Q: What are the starting sequences, and how does the binder sit?

The target, a RelE family toxin from Thioalkalivibrio: MDARDGAFVMLPVGKPFSTLFFVYRLNYKKSALKCLARMPRGERQRVTGALSRLARDPDEPALDVRPLQGREGYRLRIGRWRVLFRRQDDDLIILVLDAGARGGIYK

The starting nanobody: QVQLQESGGGLVQPGGSLRLSCAASGSISKIIAMGWYRQAPGKQRELVAAINSRGIIIYADSVKGRFTISRDNAKNTVYLQMNSLKPEDTAVYYCTATKPPTRETYWGQGTQVTVSS

Predicted starting complex, target first:
């Protein structure tokens, strides 16, 4: 029925510090930044919005995240775009390794 | 899975200091936060301080400036330095650790801190 005490930190009324306290920092490799810069603006906004959701909770069920085959890391799918990333839970860091359109990035 | 062992509690006069320690053992990989809660008799459990794996710290307003949390990441140990203790700090202090994906929280057995004149 409910989430246990484990997912929540009791905080002052009006602002749940738990959403800020567990947010991952996004660190981008240059190749990922270059791909983002080349995306059409509307698609870039959708991709960066999904990355913001990923940073807030990389385990959110609604995000289309799958482990990579044969290599360390994960991919996040946003429409025709894929973002490759690793998560460093011990540092609350998501390292964004690369981004690209379907078929051109998994290598 | 995660076992938390607190130490350092005791009896102290108002204005005194104590240092609590909490060592995590067991399945300790991927701990994303550790912290301290306290519960006084007849009161609800409340956050005292927490530190995440990136070093971001939160404190309850009632302890800011008096308590300091720190963490030794290599040993998965968290400390709570409690200075200028007041009778209202009297409580059982619980160590916590939080892991993904469910962000489940593990709890220690607690250590008593009593501040009495």
């Amino acid at each position: 029925m409910d989430a246990r005490d484990g997912a929540f930190v009791m905080l002052p009324v009006g602002k749940p510090f738990s959403t800020l306290f567990f947010v991952y920092r996004l660190n981008y490799k240059k190749s990922a930044l270059k791909c983002l810069a080349r995306m059409p603006r509307g698609e870039r906004q959708r991709v960066t919005g999904a990355l913001s959701r990923l940073a807030r909770d990389p385990d959110e069920p609604a995000l289309d995240v799958r482990p990579l085959q044969g290599r360390e890391g994960y991919r996040l799918r946003i429409g025709r775009w894929r973002v490759l990333f690793r998560r460093q839970d011990d540092d609350l860091i998501i390292l964004v390794l690369d981004a690209g359109a379907r078929g051109g990035i998994y290598k | 899975q995660v076992q938390l062992q607190e130490s350092g509690g005791g009896l102290v006069q108002p204005g005194g200091s104590l240092r609590l320690s909490c060592a995590a053992s067991g399945s300790i990989s991927k701990i994303i936060a550790m912290g301290w809660y306290r519960q006084a008799p007849g009161k609800q459990r409340e956050l005292v301080a927490a530190i995440n794996s990136r070093g971001i710290i939160i404190y309850a307003d009632s302890v800011k400036g008096r308590f300091t949390i720190s963490r030794d990441n290599a040993k998965n140990t968290v400390y709570l330095q409690m200075n200028s203790l007041k009778p209202e700090d009297t409580a059982v202090y619980y160590c916590t650790a939080t892991k993904p994906p469910t962000r489940e929280t593990y709890w220690g057995q607690g250590t008593q801190v009593t501040v009495s004149s």

A: Every structure and binding outcome here is a computational prediction, not a measurement. Numbering runs sequentially along each chain, without an antibody scheme.

The nanobody gathers around the target's Phe21 and Phe22, using Ile32 and Ala33 from CDR1, Ala50, Asn52 and Ile58 from CDR2, and Thr98 and Arg103 from CDR3. Its Lys30, Ser53 and Arg54 meet the target's acidic loop, Asp89 to Asp91. This design is the current lead, and each step mutates whichever design holds that place.

Q: Is proline 101 to leucine harmful or helpful to the complex?

A: Harmful, in the prediction. This CDR3 proline rests against target Asp59, and with leucine no reliable pose emerges. Proline's rigidity may help shape the loop. The mutation is dropped.

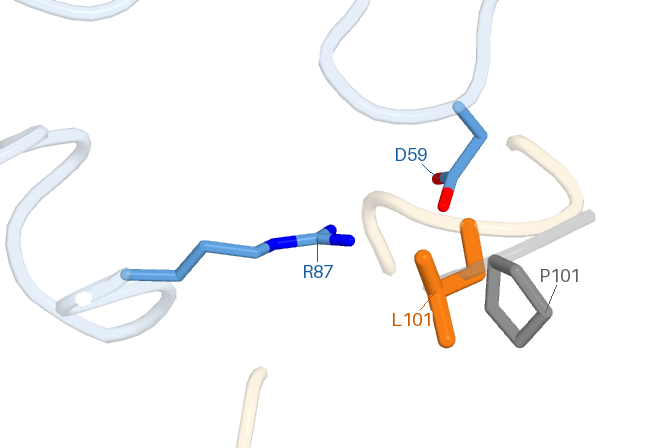
Proline 101 to leucine near target Asp59 and Arg87, with the old side chain gray, the new one orange and target residues blue. Each close-up shows one of several predicted models, with close polar atoms joined by dashes; the text counts only contacts that most of the models share.

Q: Consider isoleucine 32 to glutamate. Does it raise, lower or preserve binding?

A: It lowers predicted binding sharply. Ile32 lies against target Phe22, Asp89 and Leu92, while the variant has no dependable placement. A negative charge probably suits neither the greasy neighbours nor the aspartate. Isoleucine stays.

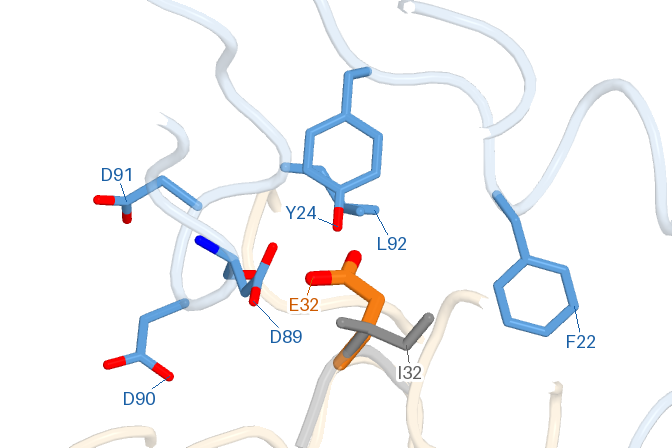
Isoleucine 32 to glutamate, overlaid on the earlier pose near target Phe22, Asp89 and Leu92.

Q: Predict the outcome of arginine 103 to phenylalanine on complex formation.

A: It is predicted to be disfavoured, so arginine remains. In CDR3, Arg103 touches target Phe22 and Asp57 and hydrogen-bonds to the backbone of Arg56. The variant's pose is uncertain, but a phenyl ring offers neither charge nor a hydrogen-bond donor.

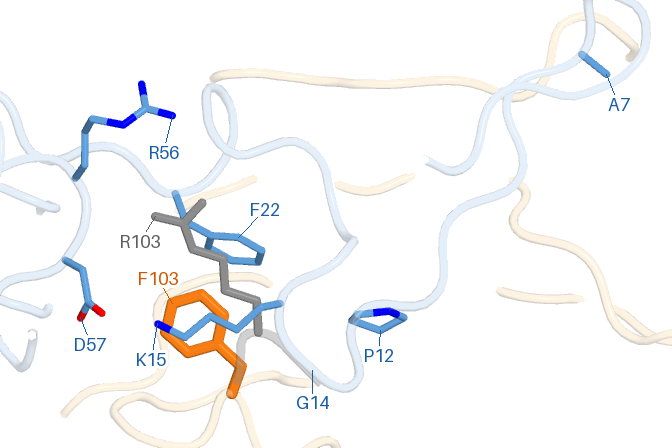
Arginine 103 to phenylalanine near target Phe22, Arg56 and Asp57.

Q: With proline 101 to glutamate, does the nanobody hold on as well?

A: No, its modelled hold is weaker and its position unclear. Glutamate could repel target Asp59, but uncharged leucine also does worse, so losing proline is the likelier shared cause. Proline is retained.

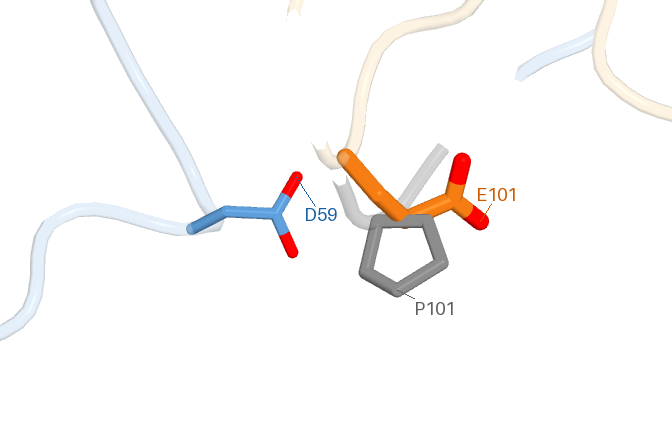
Proline 101 to glutamate beside target Asp59.

Q: Describe how the threonine 98 to serine variant binds compared with the current lead.

A: More weakly, by prediction, and it is set aside. Thr98 leans on target Phe22. Serine lacks a methyl group that may support this contact, and no convincing pose appears.

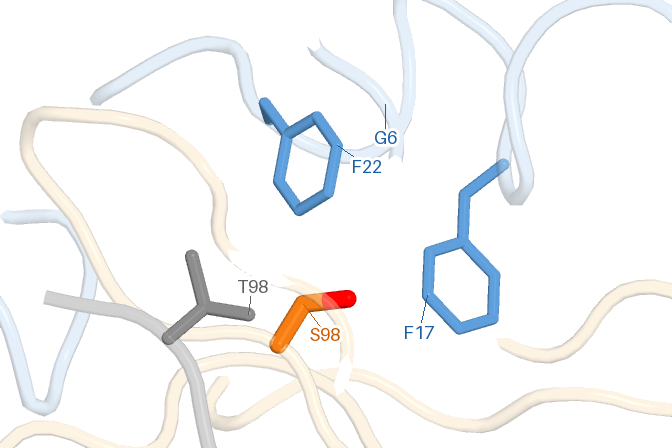
Threonine 98 to serine near target Phe17 and Phe22.

Q: Does threonine 98 to leucine help or harm?

A: It is predicted to harm, again leaving the pose unresolved. Since smaller and larger replacements both lose, the space beside target Phe22 seems to suit threonine's compact, branched shape. Threonine stays.

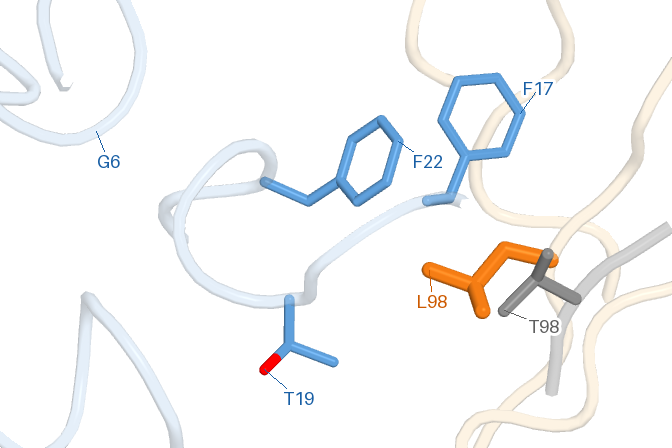
Threonine 98 to leucine near target Phe17, Thr19 and Phe22.

Q: Take lysine 30 to leucine with proline 100 to tryptophan. Is binding raised, lowered or preserved?

A: Lowered, in the model, and neither is kept. Lys30 touches target Asp89 and makes a backbone hydrogen bond to Asp90, while Pro100 in CDR3 only grazes Asp59, Arg87 and Asp89. The variant cannot be placed reliably. Lost charge or added bulk could be responsible.

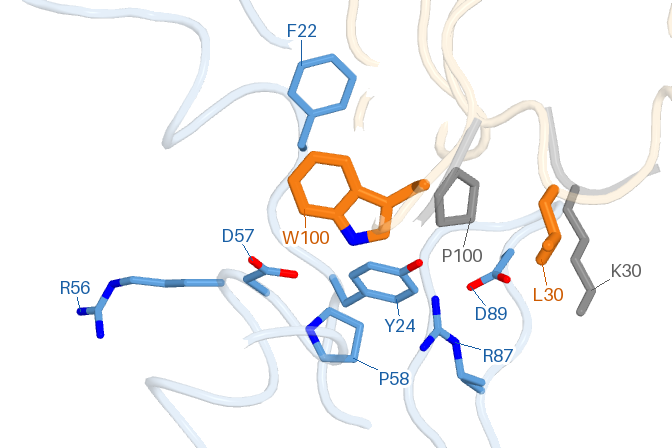
Lysine 30 to leucine and proline 100 to tryptophan, overlaid on the earlier pose near target Phe22, Arg87 and Asp89.

Q: What should arginine 103 to lysine do to complex formation?

A: It is predicted to leave it about unchanged. Lysine still touches target Phe22 and forms a salt bridge with Asp57, but the hydrogen bond to Arg56 goes, as does binder Ala33's contact with Phe22. The changes seem to balance, and arginine stays.

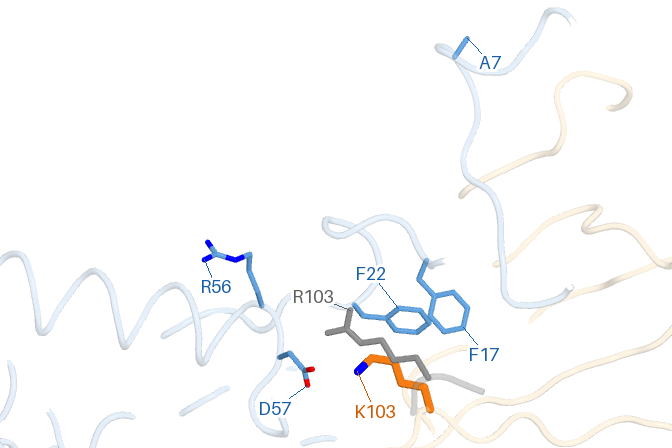
Arginine 103 to lysine near target Phe22, Arg56 and Asp57.

Q: Does the grip hold up with isoleucine 58 to threonine plus proline 100 to glycine?

A: Yes, about as well, the model suggests. In a shifted pose, Thr58 keeps target Phe21 and adds Phe17, while Gly100 has no lasting contact. Binder Ile32 moves from Asp89 to Asp90, and Ser53 loses its hydrogen bond to Asp89. The pair is tolerated but not adopted.

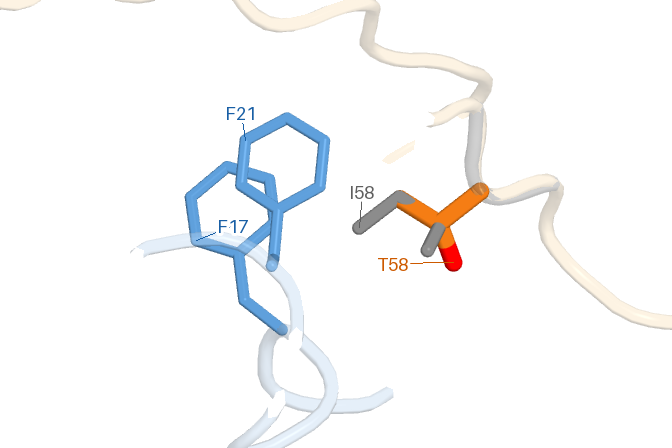
Isoleucine 58 to threonine near target Phe17 and Phe21, with the old binder overlaid on the new pose.

Q: How does asparagine 52 to histidine compare with the current lead?

A: Predicted binding is weaker, with no trustworthy pose. Asn52 hydrogen-bonds to the backbone of target Phe21 and nestles against that residue and Leu92. A bulkier ring may not reproduce this geometry. Asparagine remains.

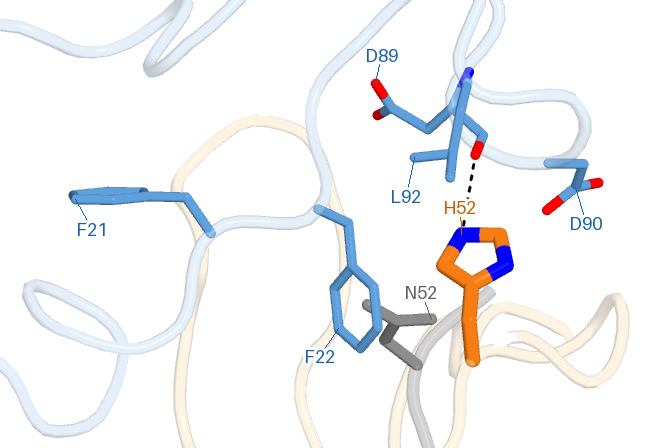
Asparagine 52 to histidine near target Phe21 and Leu92.

Q: Is arginine 103 to tryptophan helpful or harmful?

A: Harmful, as computed, and it is discarded. The pose is in doubt, as with phenylalanine. Given lysine's result, the site by target Phe22 and Asp57 seems to prefer a flexible, positive chain to a ring.

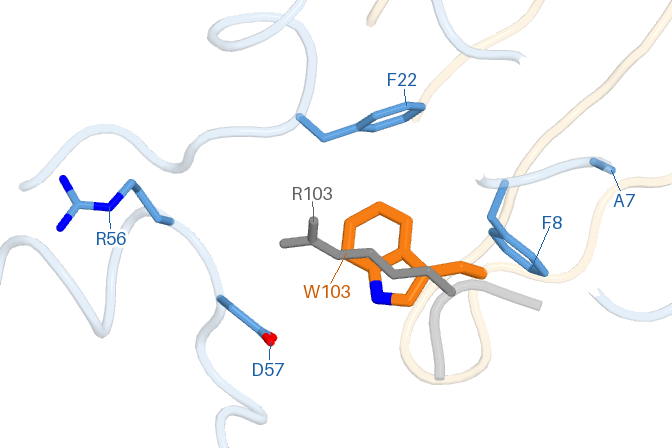
Arginine 103 to tryptophan near target Phe22, Arg56 and Asp57.

Q: Consider serine 53 to valine. Does binding rise, fall or stay level?

A: Predicted binding rises, and this becomes the current lead. Serine hydrogen-bonds to the backbone of target Asp89, Asp90 and Leu92; valine instead sits against Asp91 and Leu92. The pose shifts, bringing binder Lys30 and Ile32 against Asp90 and Pro100 against Asp89. Nonpolar contact may be worth more here than the lost bonds.

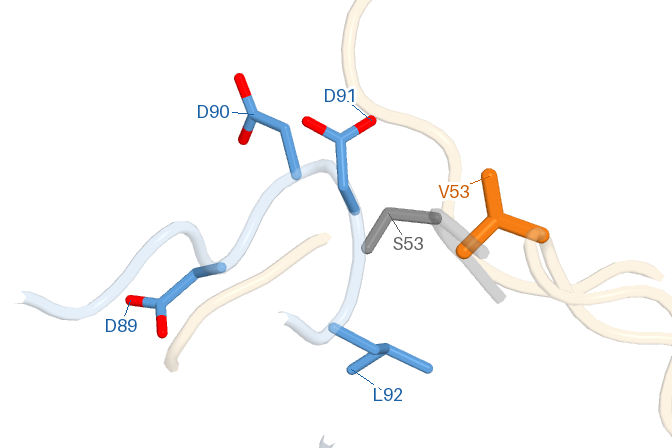
Serine 53 to valine beside target Asp89, Asp90, Asp91 and Leu92.

Q: Predict the effect of isoleucine 56 to tyrosine with isoleucine 58 to glycine.

A: Complex formation is predicted to suffer, so neither is kept. In the current lead, both CDR2 isoleucines touch target Phe21, and Ile58 also reaches Phe17. After a pose shift, Tyr56 merely brushes Leu20 and Phe21, and Gly58 has no steady partner. Losing that cover plausibly outweighs a new salt bridge from binder Lys30 to Asp90.

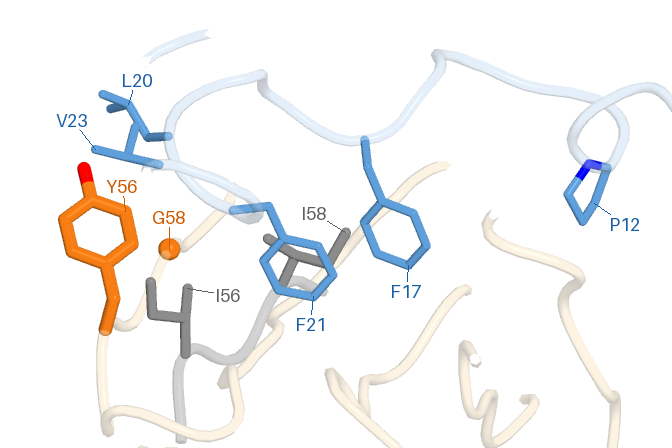
Isoleucine 56 to tyrosine and isoleucine 58 to glycine near target Phe17, Leu20 and Phe21.

Q: Does the glutamate 104 to leucine variant hold on as well?

A: Yes, about equally in the prediction. The pose shifts, but neither side chain at this CDR3 position engages the target consistently, which may explain the indifference. Glutamate stays.

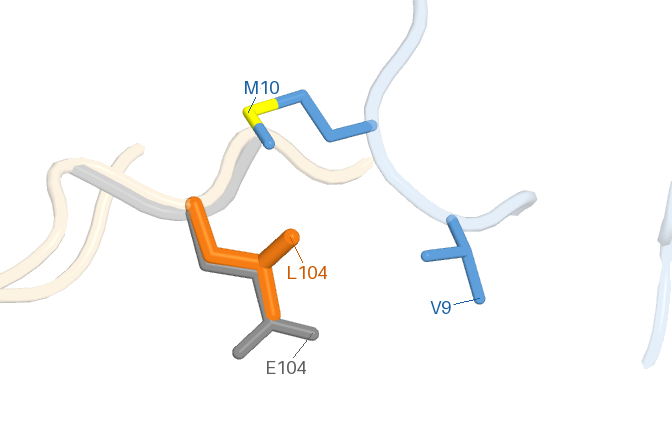
Glutamate 104 to leucine near target Val9 and Met10, with the old binder overlaid on the new pose.

Q: Describe binding with valine 53 to alanine and isoleucine 56 to tyrosine.

A: It is predicted to be tighter, and both enter the current lead. Ala53 keeps target Asp91 and Leu92, while Tyr56 extends from Phe21 to Phe17. The pose shifts, returning binder Lys30 and Ile32 to Asp89 and restoring Lys30's backbone hydrogen bond to Asp90. Neither mutation can be credited alone, though tyrosine's earlier setback may reflect its glycine partner.

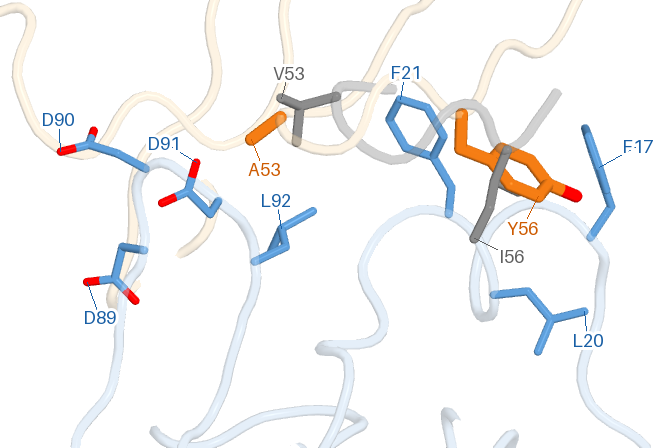
Valine 53 to alanine and isoleucine 56 to tyrosine near target Phe17, Phe21, Asp91 and Leu92.

Q: On this background, does glutamate 104 to leucine harm or help?

A: Neither; the prediction is roughly neutral. Leucine now reaches target Asp5, a poor partner for a greasy chain, while binder Arg103 loses touch with Asp57. It is not carried forward.

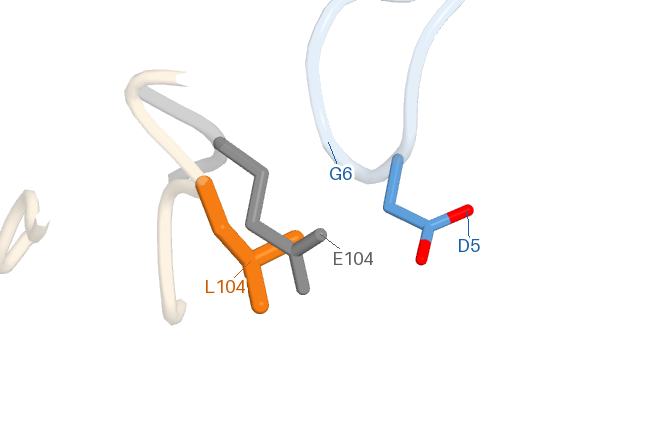
Glutamate 104 to leucine near target Asp5 and Gly6, with the old binder overlaid on the new pose.

Q: Take isoleucine 51 to leucine with arginine 54 to proline. Is binding raised, lowered or preserved?

A: Predicted binding drops steeply, no credible pose remains, and both are rejected. Ile51 only skims target Phe21, whereas Arg54 lies along Arg25, Asp91 and Leu92 and hydrogen-bonds to the backbone of Val23 and Leu92. Proline cannot donate such bonds and may distort CDR2, making it the likelier culprit, although it is not tested alone.

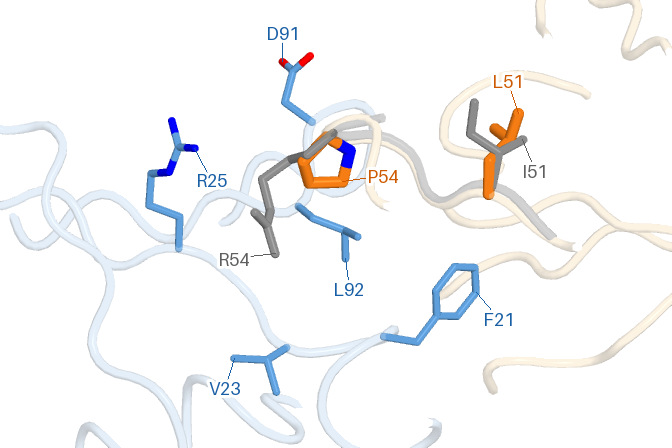
Isoleucine 51 to leucine and arginine 54 to proline, overlaid on the earlier pose near target Phe21, Val23, Arg25 and Leu92.

Q: What does threonine 102 to asparagine do to complex formation?

A: It is predicted to favour it, and the mutation joins the current lead. Neither residue at this CDR3 position contacts the target steadily, and binder Arg103 even loses its salt bridge with Asp57. The contacts do not explain the gain.

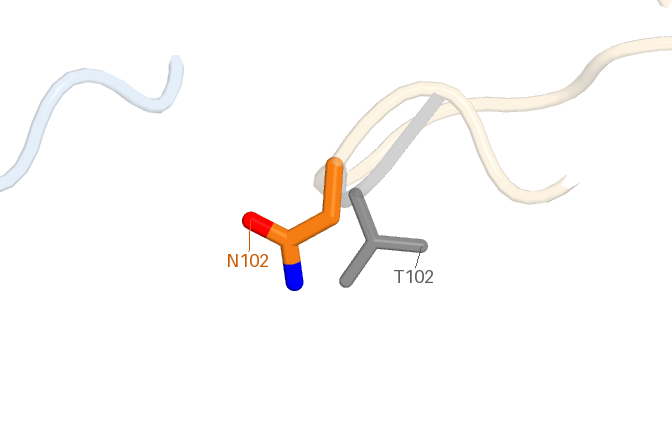
Threonine 102 to asparagine, with the old binder overlaid on the new pose and no target residue close enough to draw.

Q: Which design is best overall?

A: The one carrying serine 53 to alanine, isoleucine 56 to tyrosine and threonine 102 to asparagine. Its predicted binding is far better than the start's, with moderate confidence in the interface.

Its sequence: QVQLQESGGGLVQPGGSLRLSCAASGSISKIIAMGWYRQAPGKQRELVAAINARGYIIYADSVKGRFTISRDNAKNTVYLQMNSLKPEDTAVYYCTATKPPNRETYWGQGTQVTVSS

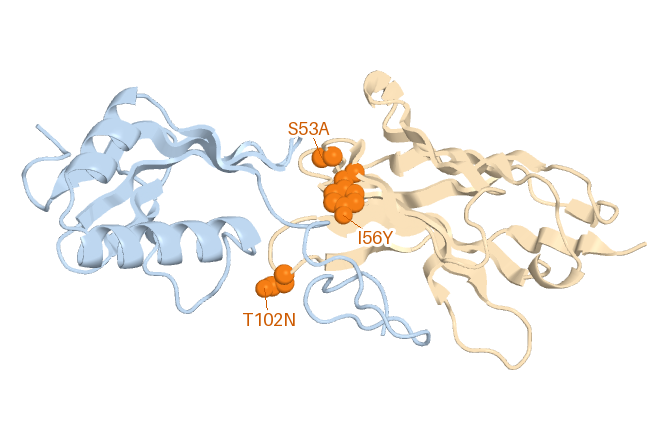
The final complex, with the target pale blue, the binder pale orange and side chains that differ from the start as orange spheres.

Q: What does this target want from a binder?

A: The predictions favour close cover of its Phe17, Phe21, Phe22 and Leu92. On the nanobody, that means hydrophobic Ile32, compact Thr98 and a side chain at 58 such as isoleucine. Asn52 and Arg54 supply hydrogen bonds to the target's backbone, and Lys30 meets its acidic loop. Position 53 does best small and nonpolar, 101 as proline, and 103 as arginine or lysine. Tyr56 and Asn102 belong to the best design, though neither has a firm contact in its final model, and position 104 seems tolerant.

The predictions argue against a negative charge at 32, rings at 52 or 103, and resizing Thr98 or replacing Pro101. Glycine at 58, proline at 54, leucine at 30 and tryptophan at 100 are also suspect, though each is seen only alongside another mutation.